# Substitutions in a nanobody against the TBC1D2B PH domain

Target, the PH domain of human TBC1 domain family member 2B: PARLCGYLQKLSGKGPLRGYRSRWFVFDARRCYLYYFKSPQDALPLGHLDIADACFSYQGPDEAAEPGTEPPAHFQVHSAGAVTVLKAPNRQLMTYWLQELQQKRW

Starting nanobody: EVQLVESGGGLVQAGGSLRLSCAASGFIDEIFLMDWYRQAPGKQRVVVASIFYDGSTKYSNSVKGRFTISRDNAKNTVYLQMNSLKPEDTAVYYCAALEYTRGTTIEDYWGQGTQVTVSS

Backbone model:
């Protein structure tokens, strides 16, 4: 069966080293964990996010900053007292991830 | 052939202790998450403790401070030390493992379960 997985950019690092890093994300619906790996070929994750009690936030479509610019494609996962910022390749994929994570955790 | 075998269950009086073991064999890739679940009579199976390959742990609120999950990588075995047992801890305890393969496959493996009965 199809699984929810794919590349997302994850905002990581501290101070001047803070920036987006590409991570391979895989959702485990049974445990409601979202694992992230350096690459799909790695056998062990770098970490995970607990989605069961997570809250999501993102900028609405009518909040585009400038005419002719791409809509925002980042969203925040609020879980376990921490906030993780993820960025999809485009707004459509961001919306897809948000819908799937909210739907599959049930 | 992948196998998880639980042992160490039994009958114990309230306030007592038990140590469960889960021996893993037959796995090809690294196991990055091992859990203990329990299923009380007439109830759904629920997670009580988890341990990741990096040694980090997670516990349900009902067992925090009383149960400790640990891992012996040399023996490929995970333990659940259960202290200060209460009658509500009575359940079949199952070991589960998660193996990640080739970027998209997450496979769960389960043991047969071991009975823990706590009498008052």
């Amino acid at each position: 069966p199809a699984r929810l997985c794919g590349y997302l950019q994850k905002l990581s690092g501290k101070g001047p080293l803070r920036g987006y890093r590409s991570r391979w994300f895989v959702f485990d619906a049974r445990r409601c964990y979202l694992y992230y790996f350096k690459s799909p070929q790695d056998a062990l994750p770098l970490g995970h996010l607990d989605i069961a009690d997570a809250c999501f936030s993102y900028q609405g479509p009518d909040e585009a900053a400038e005419p002719g610019t791409e809509p925002p494609a980042h969203f925040q996962v609020h879980s376990a007292g921490a906030v993780t910022v993820l960025k999809a390749p485009n707004r459509q994929l961001m919306t897809y991830w948000l819908q799937e994570l909210q739907q599959k955790r049930w | 052939e992948v196998q998880l075998v639980e042992s160490g269950g039994g009958l114990v009086q309230a306030g007592g202790s038990l140590r469960l073991s889960c021996a893993a064999s037959g796995f090809i890739d690294e196991i990055f998450l091992m859990d203990w679940y329990r299923q009380a009579p007439g109830k759904q199976r629920v997670v009580v403790a988890s341990i990741f390959y990096d040694g980090s742990t997670k516990y349900s609120n009902s067992v925090k401070g009383r149960f400790t999950i640990s891992r012996d990588n040399a023996k490929n075995t995970v333990y659940l030390q259960m202290n200060s047992l209460k009658p509500e801890d009575t359940a079949v305890y199952y070991c589960a493992a998660l193996e990640y393969t080739r970027g998209t496959t997450i496979e769960d493996y389960w043991g047969q379960g071991t009975q823990v009965t706590v009498s008052s």

The target site combined strand residues (Trp24 to Asp28, Tyr33, Tyr35, Phe37, Leu46 to His48, Asp50) with loop residues (Arg3, Arg30, Arg31, Pro40 to Pro45). Numbering runs sequentially along each chain, with no antibody scheme. All structures and outcomes here were computed, and none was measured. Each round was compared with the parent, meaning the best design up to that point.

## Round 1: Y100Q+I106V+D108K

In CDR3, Tyr100 hydrogen-bonded to target Trp24 and Pro40, Ile106 lay against target Val26, Asp28 and Tyr35, and Asp108 formed salt bridges with target Arg30 and Arg31. The variant ranked far worse and could not be placed reliably. Lysine facing arginines probably caused repulsion, though the smaller side chains at 100 and 106 may also have cost packing.

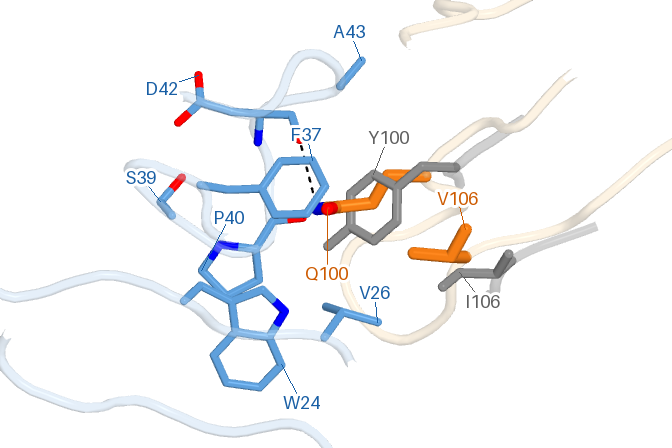
Y100Q and I106V near target Trp24, Val26, Phe37 and Pro40, with old side chains gray, new ones orange and target residues blue. Only one of the repeated predictions is pictured each time, with dashes for its possible hydrogen bonds; the text counts only contacts that most of the models share.

## Round 2: S50V+Y53A+G103N

Binder Ser50 had no consistent contact, Tyr53 rested on target Leu44 and Pro45, and Gly103 shared a backbone hydrogen bond with target Pro40. Predicted affinity decreased. The binding geometry was uncertain, so lost ring packing at 53 is only a plausible cause.

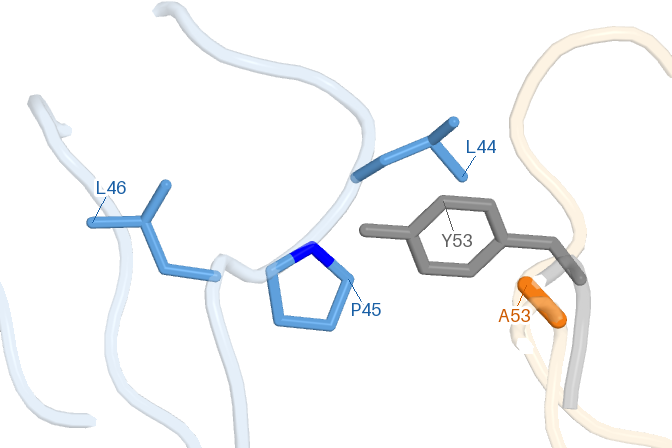
Y53A beside target Leu44, Pro45 and Leu46.

## Round 3: G103K+D108K

Lysines replaced the glycine bonded to target Pro40 and the aspartate paired with target Arg30 and Arg31. This was predicted to impair binding severely, and no dependable pose emerged. Charge reversal at 108 was again a likely contributor.

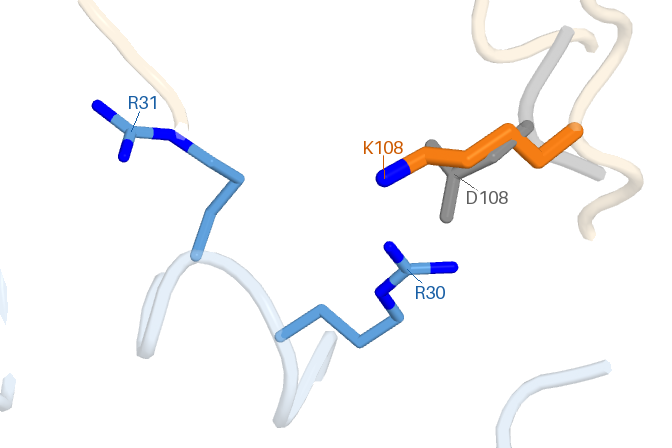
D108K facing target Arg30 and Arg31.

## Round 4: F32I+A96T

Phe32 in CDR1 contacted target Tyr35, Phe37, Leu44 and Pro45, while Ala96 only grazed target Arg31. The pair ranked far better and became the parent.

Ile32 kept target Tyr35 and Pro45, and Thr96 brushed target Arg30 and Arg31. Binder Tyr53 gained packing against target Tyr35 and a hydrogen bond to the target His48 backbone, and binder Tyr37 bonded to target Arg30. A smaller residue at 32 may have let Tyr53 settle in, although neither substitution was tested alone.

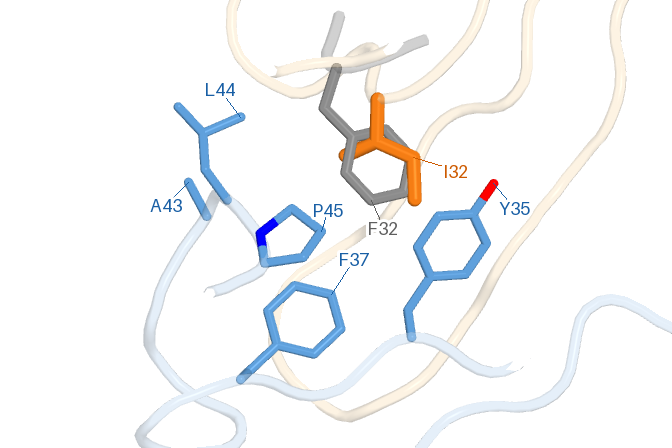
F32I among target Tyr35, Phe37, Leu44 and Pro45.

## Round 5: D35G+F52E+R102H

Binder Asp35 formed a salt bridge with target Arg31, Phe52 lay against target Tyr33 and His48, and Arg102 touched target Gln41. The combination was computed to be strongly unfavorable. No reliable structure resulted, but it presumably sacrificed both an ion pair and aromatic packing.

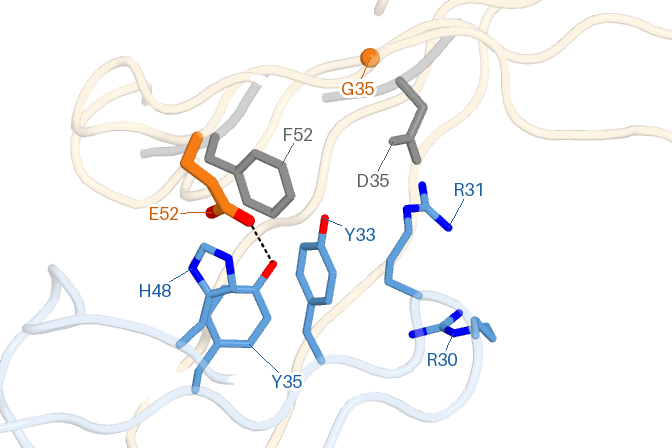
F52E and D35G near target Arg31, Tyr33 and His48.

## Round 6: Y53V+G103F+T105Y

Binder Tyr53 packed along target Tyr35 and Pro45 and hydrogen-bonded to target Gly47 and His48. Gly103 bonded to target Pro40, and Thr105 skimmed target Arg3. Predicted affinity fell sharply.

Val53 reached only target Leu44 and Pro45, and Tyr105 found no lasting partner. Phe103 kept the backbone bond and added packing, which points to the shortened residue at 53 as the likelier cause.

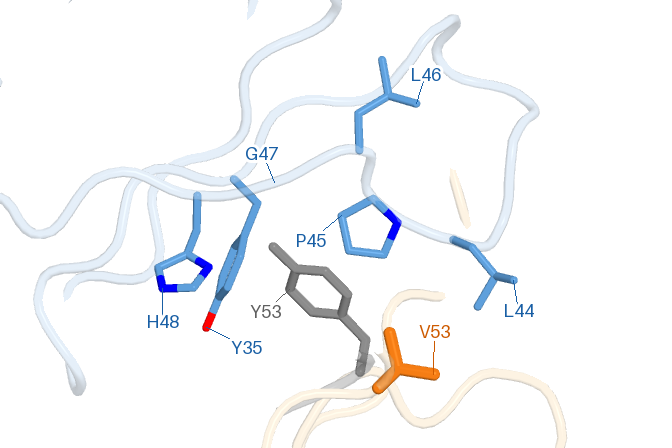
Y53V near target Tyr35, Leu44, Pro45 and His48.

## Round 7: I32V+G103Q

Binder Ile32 sat on target Tyr35 and Pro45, and Gly103 held the backbone of target Pro40. This variant ranked worse. Val32 kept the same partners, but Gln103 lost the bond and binder Tyr53 lost contacts with target Tyr35 and His48. Either loss could account for the decline.

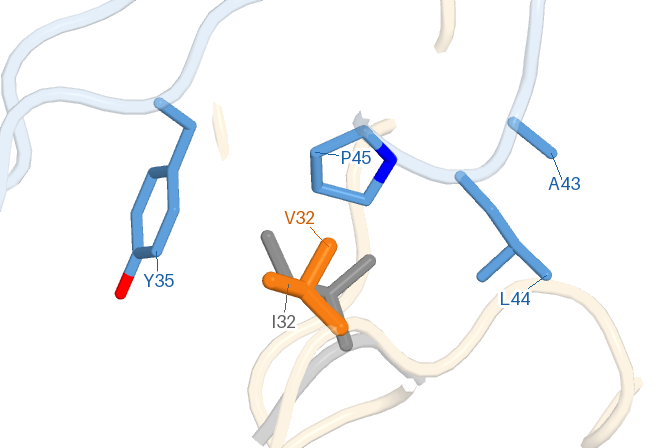
I32V beside target Tyr35 and Pro45.

## Round 8: I32Y+L98N+T105W

In the parent, Ile32 touched target Tyr35 and Pro45, Leu98 touched target Asp28 and Tyr35, and Thr105 just reached target Arg3. The substitutions were predicted to destabilize the complex.

Tyr32 hydrogen-bonded to target His48, Asn98 did so to target Asp28 and Tyr35, and Trp105 leaned on target Arg3. The new bonds may not have repaid the cost of stripping water from polar groups, and binder Tyr37 also lost its bond to target Arg30.

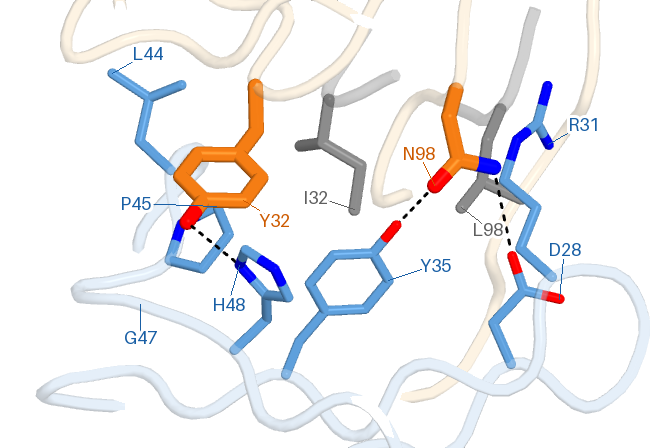
I32Y and L98N near target Asp28, Tyr35 and His48.

## Round 9: L33I+F52Y+Y53Q

Binder Leu33 contacted target Arg31, Phe52 met target Tyr33 and His48, and Tyr53 spanned target Tyr35, Pro45, Gly47 and His48. The result ranked far worse. Ile33 added packing and Tyr52 hydrogen-bonded to target Tyr33, but Gln53 touched only target Leu44. Losing the ring at 53 probably outweighed those additions.

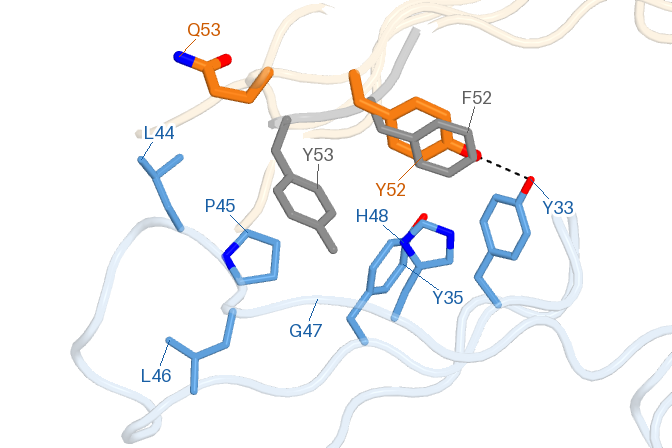
Y53Q and F52Y near target Tyr33, Leu44 and His48.

## Round 10: D35S+Y53R

Binder Asp35 paired with target Arg31, and Tyr53 covered the surface around target Pro45 and His48. Predicted binding was greatly impaired, with no trustworthy pose. Serine cannot form the salt bridge, and flexible arginine is probably a poor stand-in for a ring.

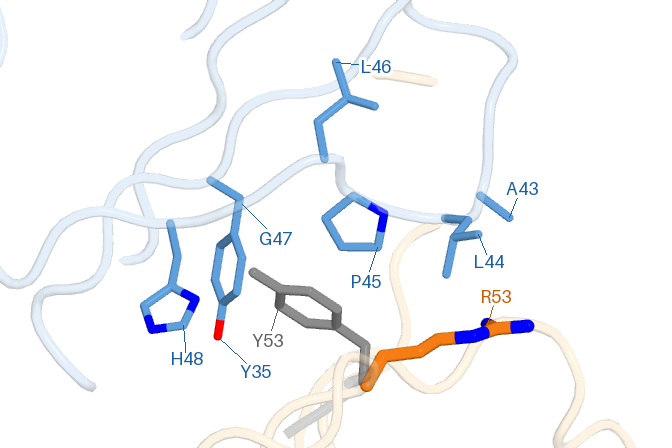
Y53R near target Tyr35, Pro45 and His48.

## Round 11: T104G+D108K

Binder Thr104 lay against target Cys5 and Trp24. Asp108 bridged target Arg30 and Arg31 while sitting near the like-charged target Asp28. The pair was computed to be highly unfavorable and left the pose unresolved. Any attraction between lysine and that aspartate apparently could not compensate for facing the arginines.

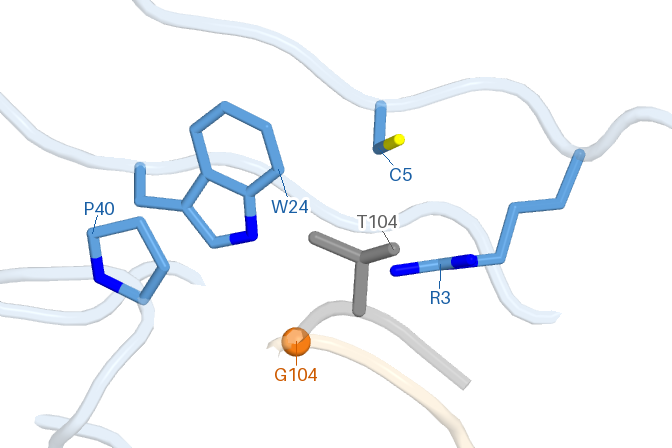
T104G near target Arg3, Cys5 and Trp24.

## Round 12: F52E+Y53Q

These neighboring CDR2 rings together covered target Tyr33, Tyr35, Pro45, Gly47 and His48. Replacing both decreased predicted affinity steeply. The complex could not be modelled with confidence, but flexible polar side chains seem ill suited to this ring-rich surface.

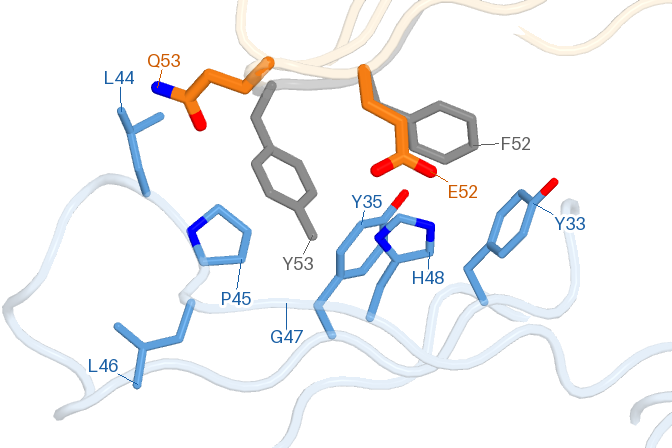
Y53Q and F52E laid onto the parent's pose, near target Tyr33, Pro45 and His48.

## Round 13: E30D+F52S+L98I

Binder Glu30 touched target Ala43, Phe52 touched target Tyr33 and His48, and Leu98 touched target Asp28 and Tyr35. The variant ranked far worse and had no credible placement. Removing the Phe52 ring was the most drastic change and is the main suspect.

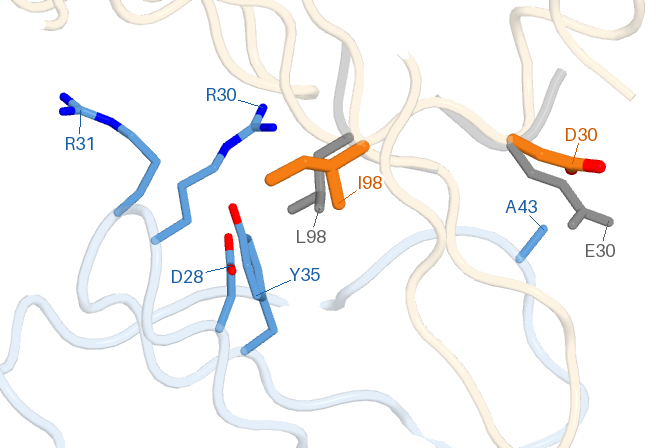
L98I and E30D near target Asp28, Tyr35 and Ala43.

## Round 14: Y53W

Binder Tyr53 lay on target Tyr35 and Pro45, with hydrogen bonds to target Gly47 and His48. Tryptophan was predicted to improve binding and was carried forward.

Trp53 retained the packing, extended it to target Leu44 and hydrogen-bonded to the target Pro45 backbone instead. Binder Tyr100 also regained its bond to target Trp24. The indole likely suits this patch because it offers a broader flat face while still donating a hydrogen bond.

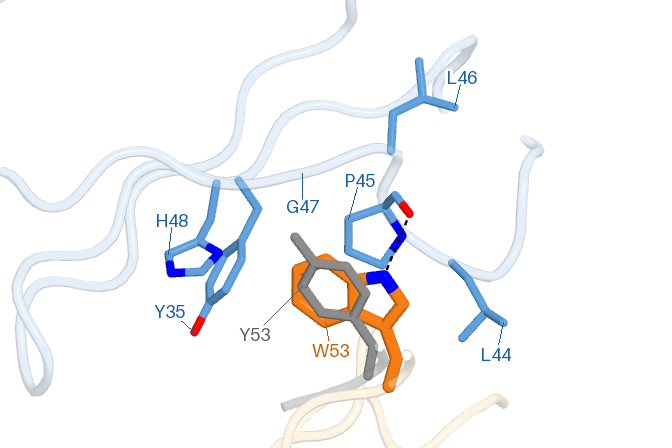
Y53W against target Tyr35, Leu44, Pro45 and His48.

## Round 15: W53Y+K58M+T104S

Binder Trp53 bonded to target Pro45, Lys58 bonded to target Tyr33, and Thr104 grazed target Cys5. The changes were predicted to destabilize the complex greatly.

Tyr53 returned to bonding with target His48, Met58 scarcely reached target Tyr33, and Ser104 made no stable contact. Binder Asp108 also lost its salt bridge to target Arg31. Undoing the tryptophan probably explains part of the drop, with lost polar contacts adding to it.

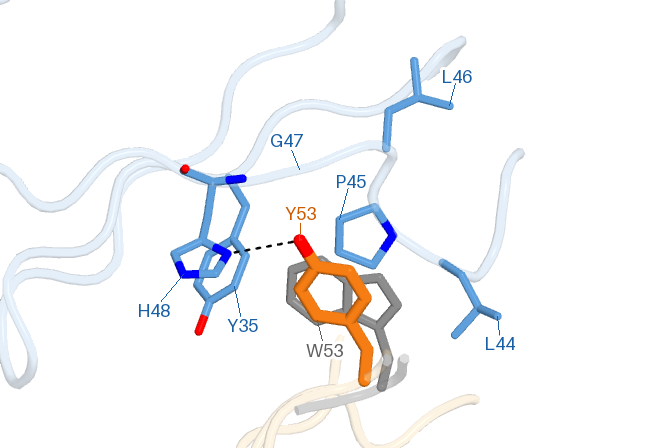
W53Y near target Leu44, Pro45 and His48.

## Round 16: I106L

Binder Ile106 rested against target Val26 and Asp28. Predicted affinity was essentially unchanged, so the parent stayed. Leu106 added packing with target Tyr35 and a backbone hydrogen bond to target Arg3, but the ranking did not reflect these extra contacts.

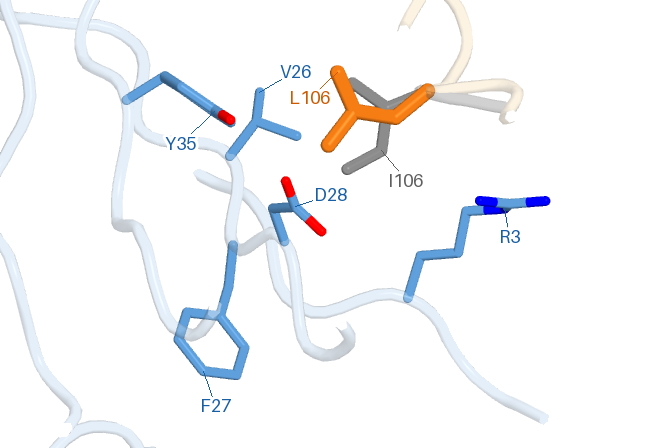
I106L near target Arg3, Val26, Asp28 and Tyr35.

## Round 17: E30R+T104G+I106L

Binder Glu30 contacted target Ala43 and Leu44, Thr104 brushed target Cys5, and Ile106 met target Val26 and Asp28. This set ranked better and became the parent.

The binder's new Arg30 hydrogen-bonded to the target Asp42 backbone, the Gly104 backbone bonded to target Arg3, and Leu106 reached target Tyr35. Since I106L alone was neutral, the gain probably involved position 30, position 104 or both. It also suggests that D108K was the main liability in round 11.

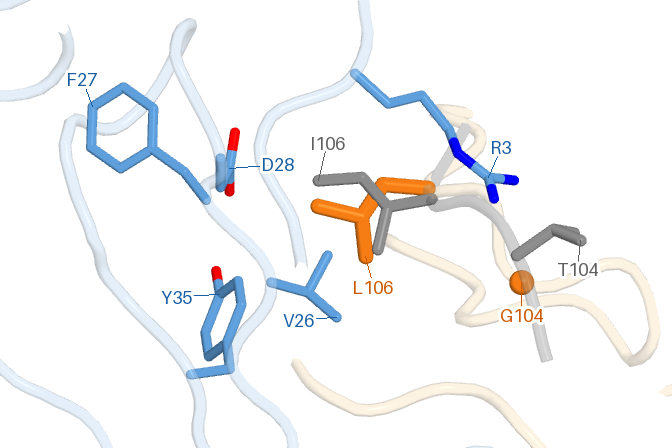
I106L and T104G near target Arg3, Val26 and Tyr35.

## Round 18: L33F+D35S+T105L

Binder Leu33 lay against target Arg31 and Tyr35, Asp35 paired with that same arginine, and Thr105 touched target Arg3. The combination was computed to be unfavorable. Phe33 contacted target Arg31 and Tyr33, and Leu105 stayed on target Arg3, but Ser35 had no partner. The missing salt bridge is the simplest explanation.

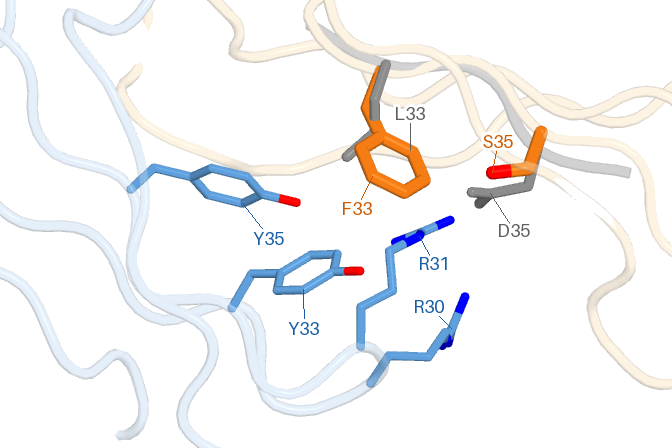
L33F and D35S near target Arg31, Tyr33 and Tyr35.

## Round 19: R30F

Binder Arg30 bonded to the target Asp42 backbone and touched target Ala43. Predicted affinity decreased with phenylalanine. Phe30 packed against target Ala43 and Leu44, but its side chain cannot hydrogen-bond, suggesting that a polar contact is worth more here than extra hydrophobic surface.

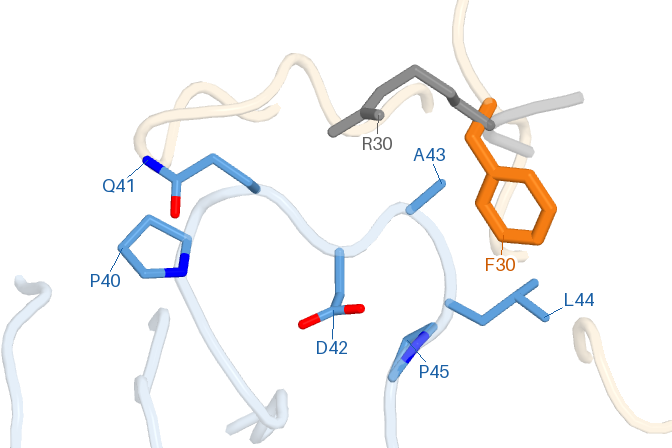
R30F beside target Asp42, Ala43 and Leu44.

## The resulting design

The round 17 design was the best overall and ranked far better than the start. It carried E30R+F32I+Y53W+A96T+T104G+I106L, and its interface was predicted with confidence.

Final sequence: EVQLVESGGGLVQAGGSLRLSCAASGFIDRIILMDWYRQAPGKQRVVVASIFWDGSTKYSNSVKGRFTISRDNAKNTVYLQMNSLKPEDTAVYYCTALEYTRGGTLEDYWGQGTQVTVSS

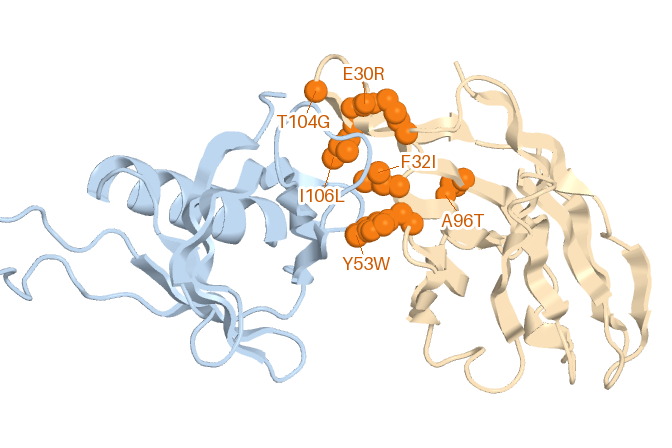
The final complex, with the target pale blue, the binder pale orange and side chains that differ from the start as orange spheres.

## What this target wants from a binder

The predictions favor aromatic rings in CDR2: Phe52 against target Tyr33 and His48, and Trp53 along target Leu44, Pro45 and Gly47. They also favor acidic residues at binder positions 35 and 108, facing the target's Arg30 and Arg31 loop. Medium aliphatic residues at 32, 33, 98 and 106 suit the surface around target Tyr35.

Toward the edges, the favored design placed Tyr100 against target Trp24, Phe37 and Pro40, glycine backbones at 103 and 104 beside target Arg3, and an arginine at 30 beside the target Asp42 backbone.

The predictions argue against lysine at 108, removing the acid at 35, and small or flexible polar residues at 52 or 53. Single substitutions support tryptophan over tyrosine at 53 and arginine over phenylalanine at 30, with isoleucine and leucine about equal at 106. The other preferences are inferred from combined changes and are less certain.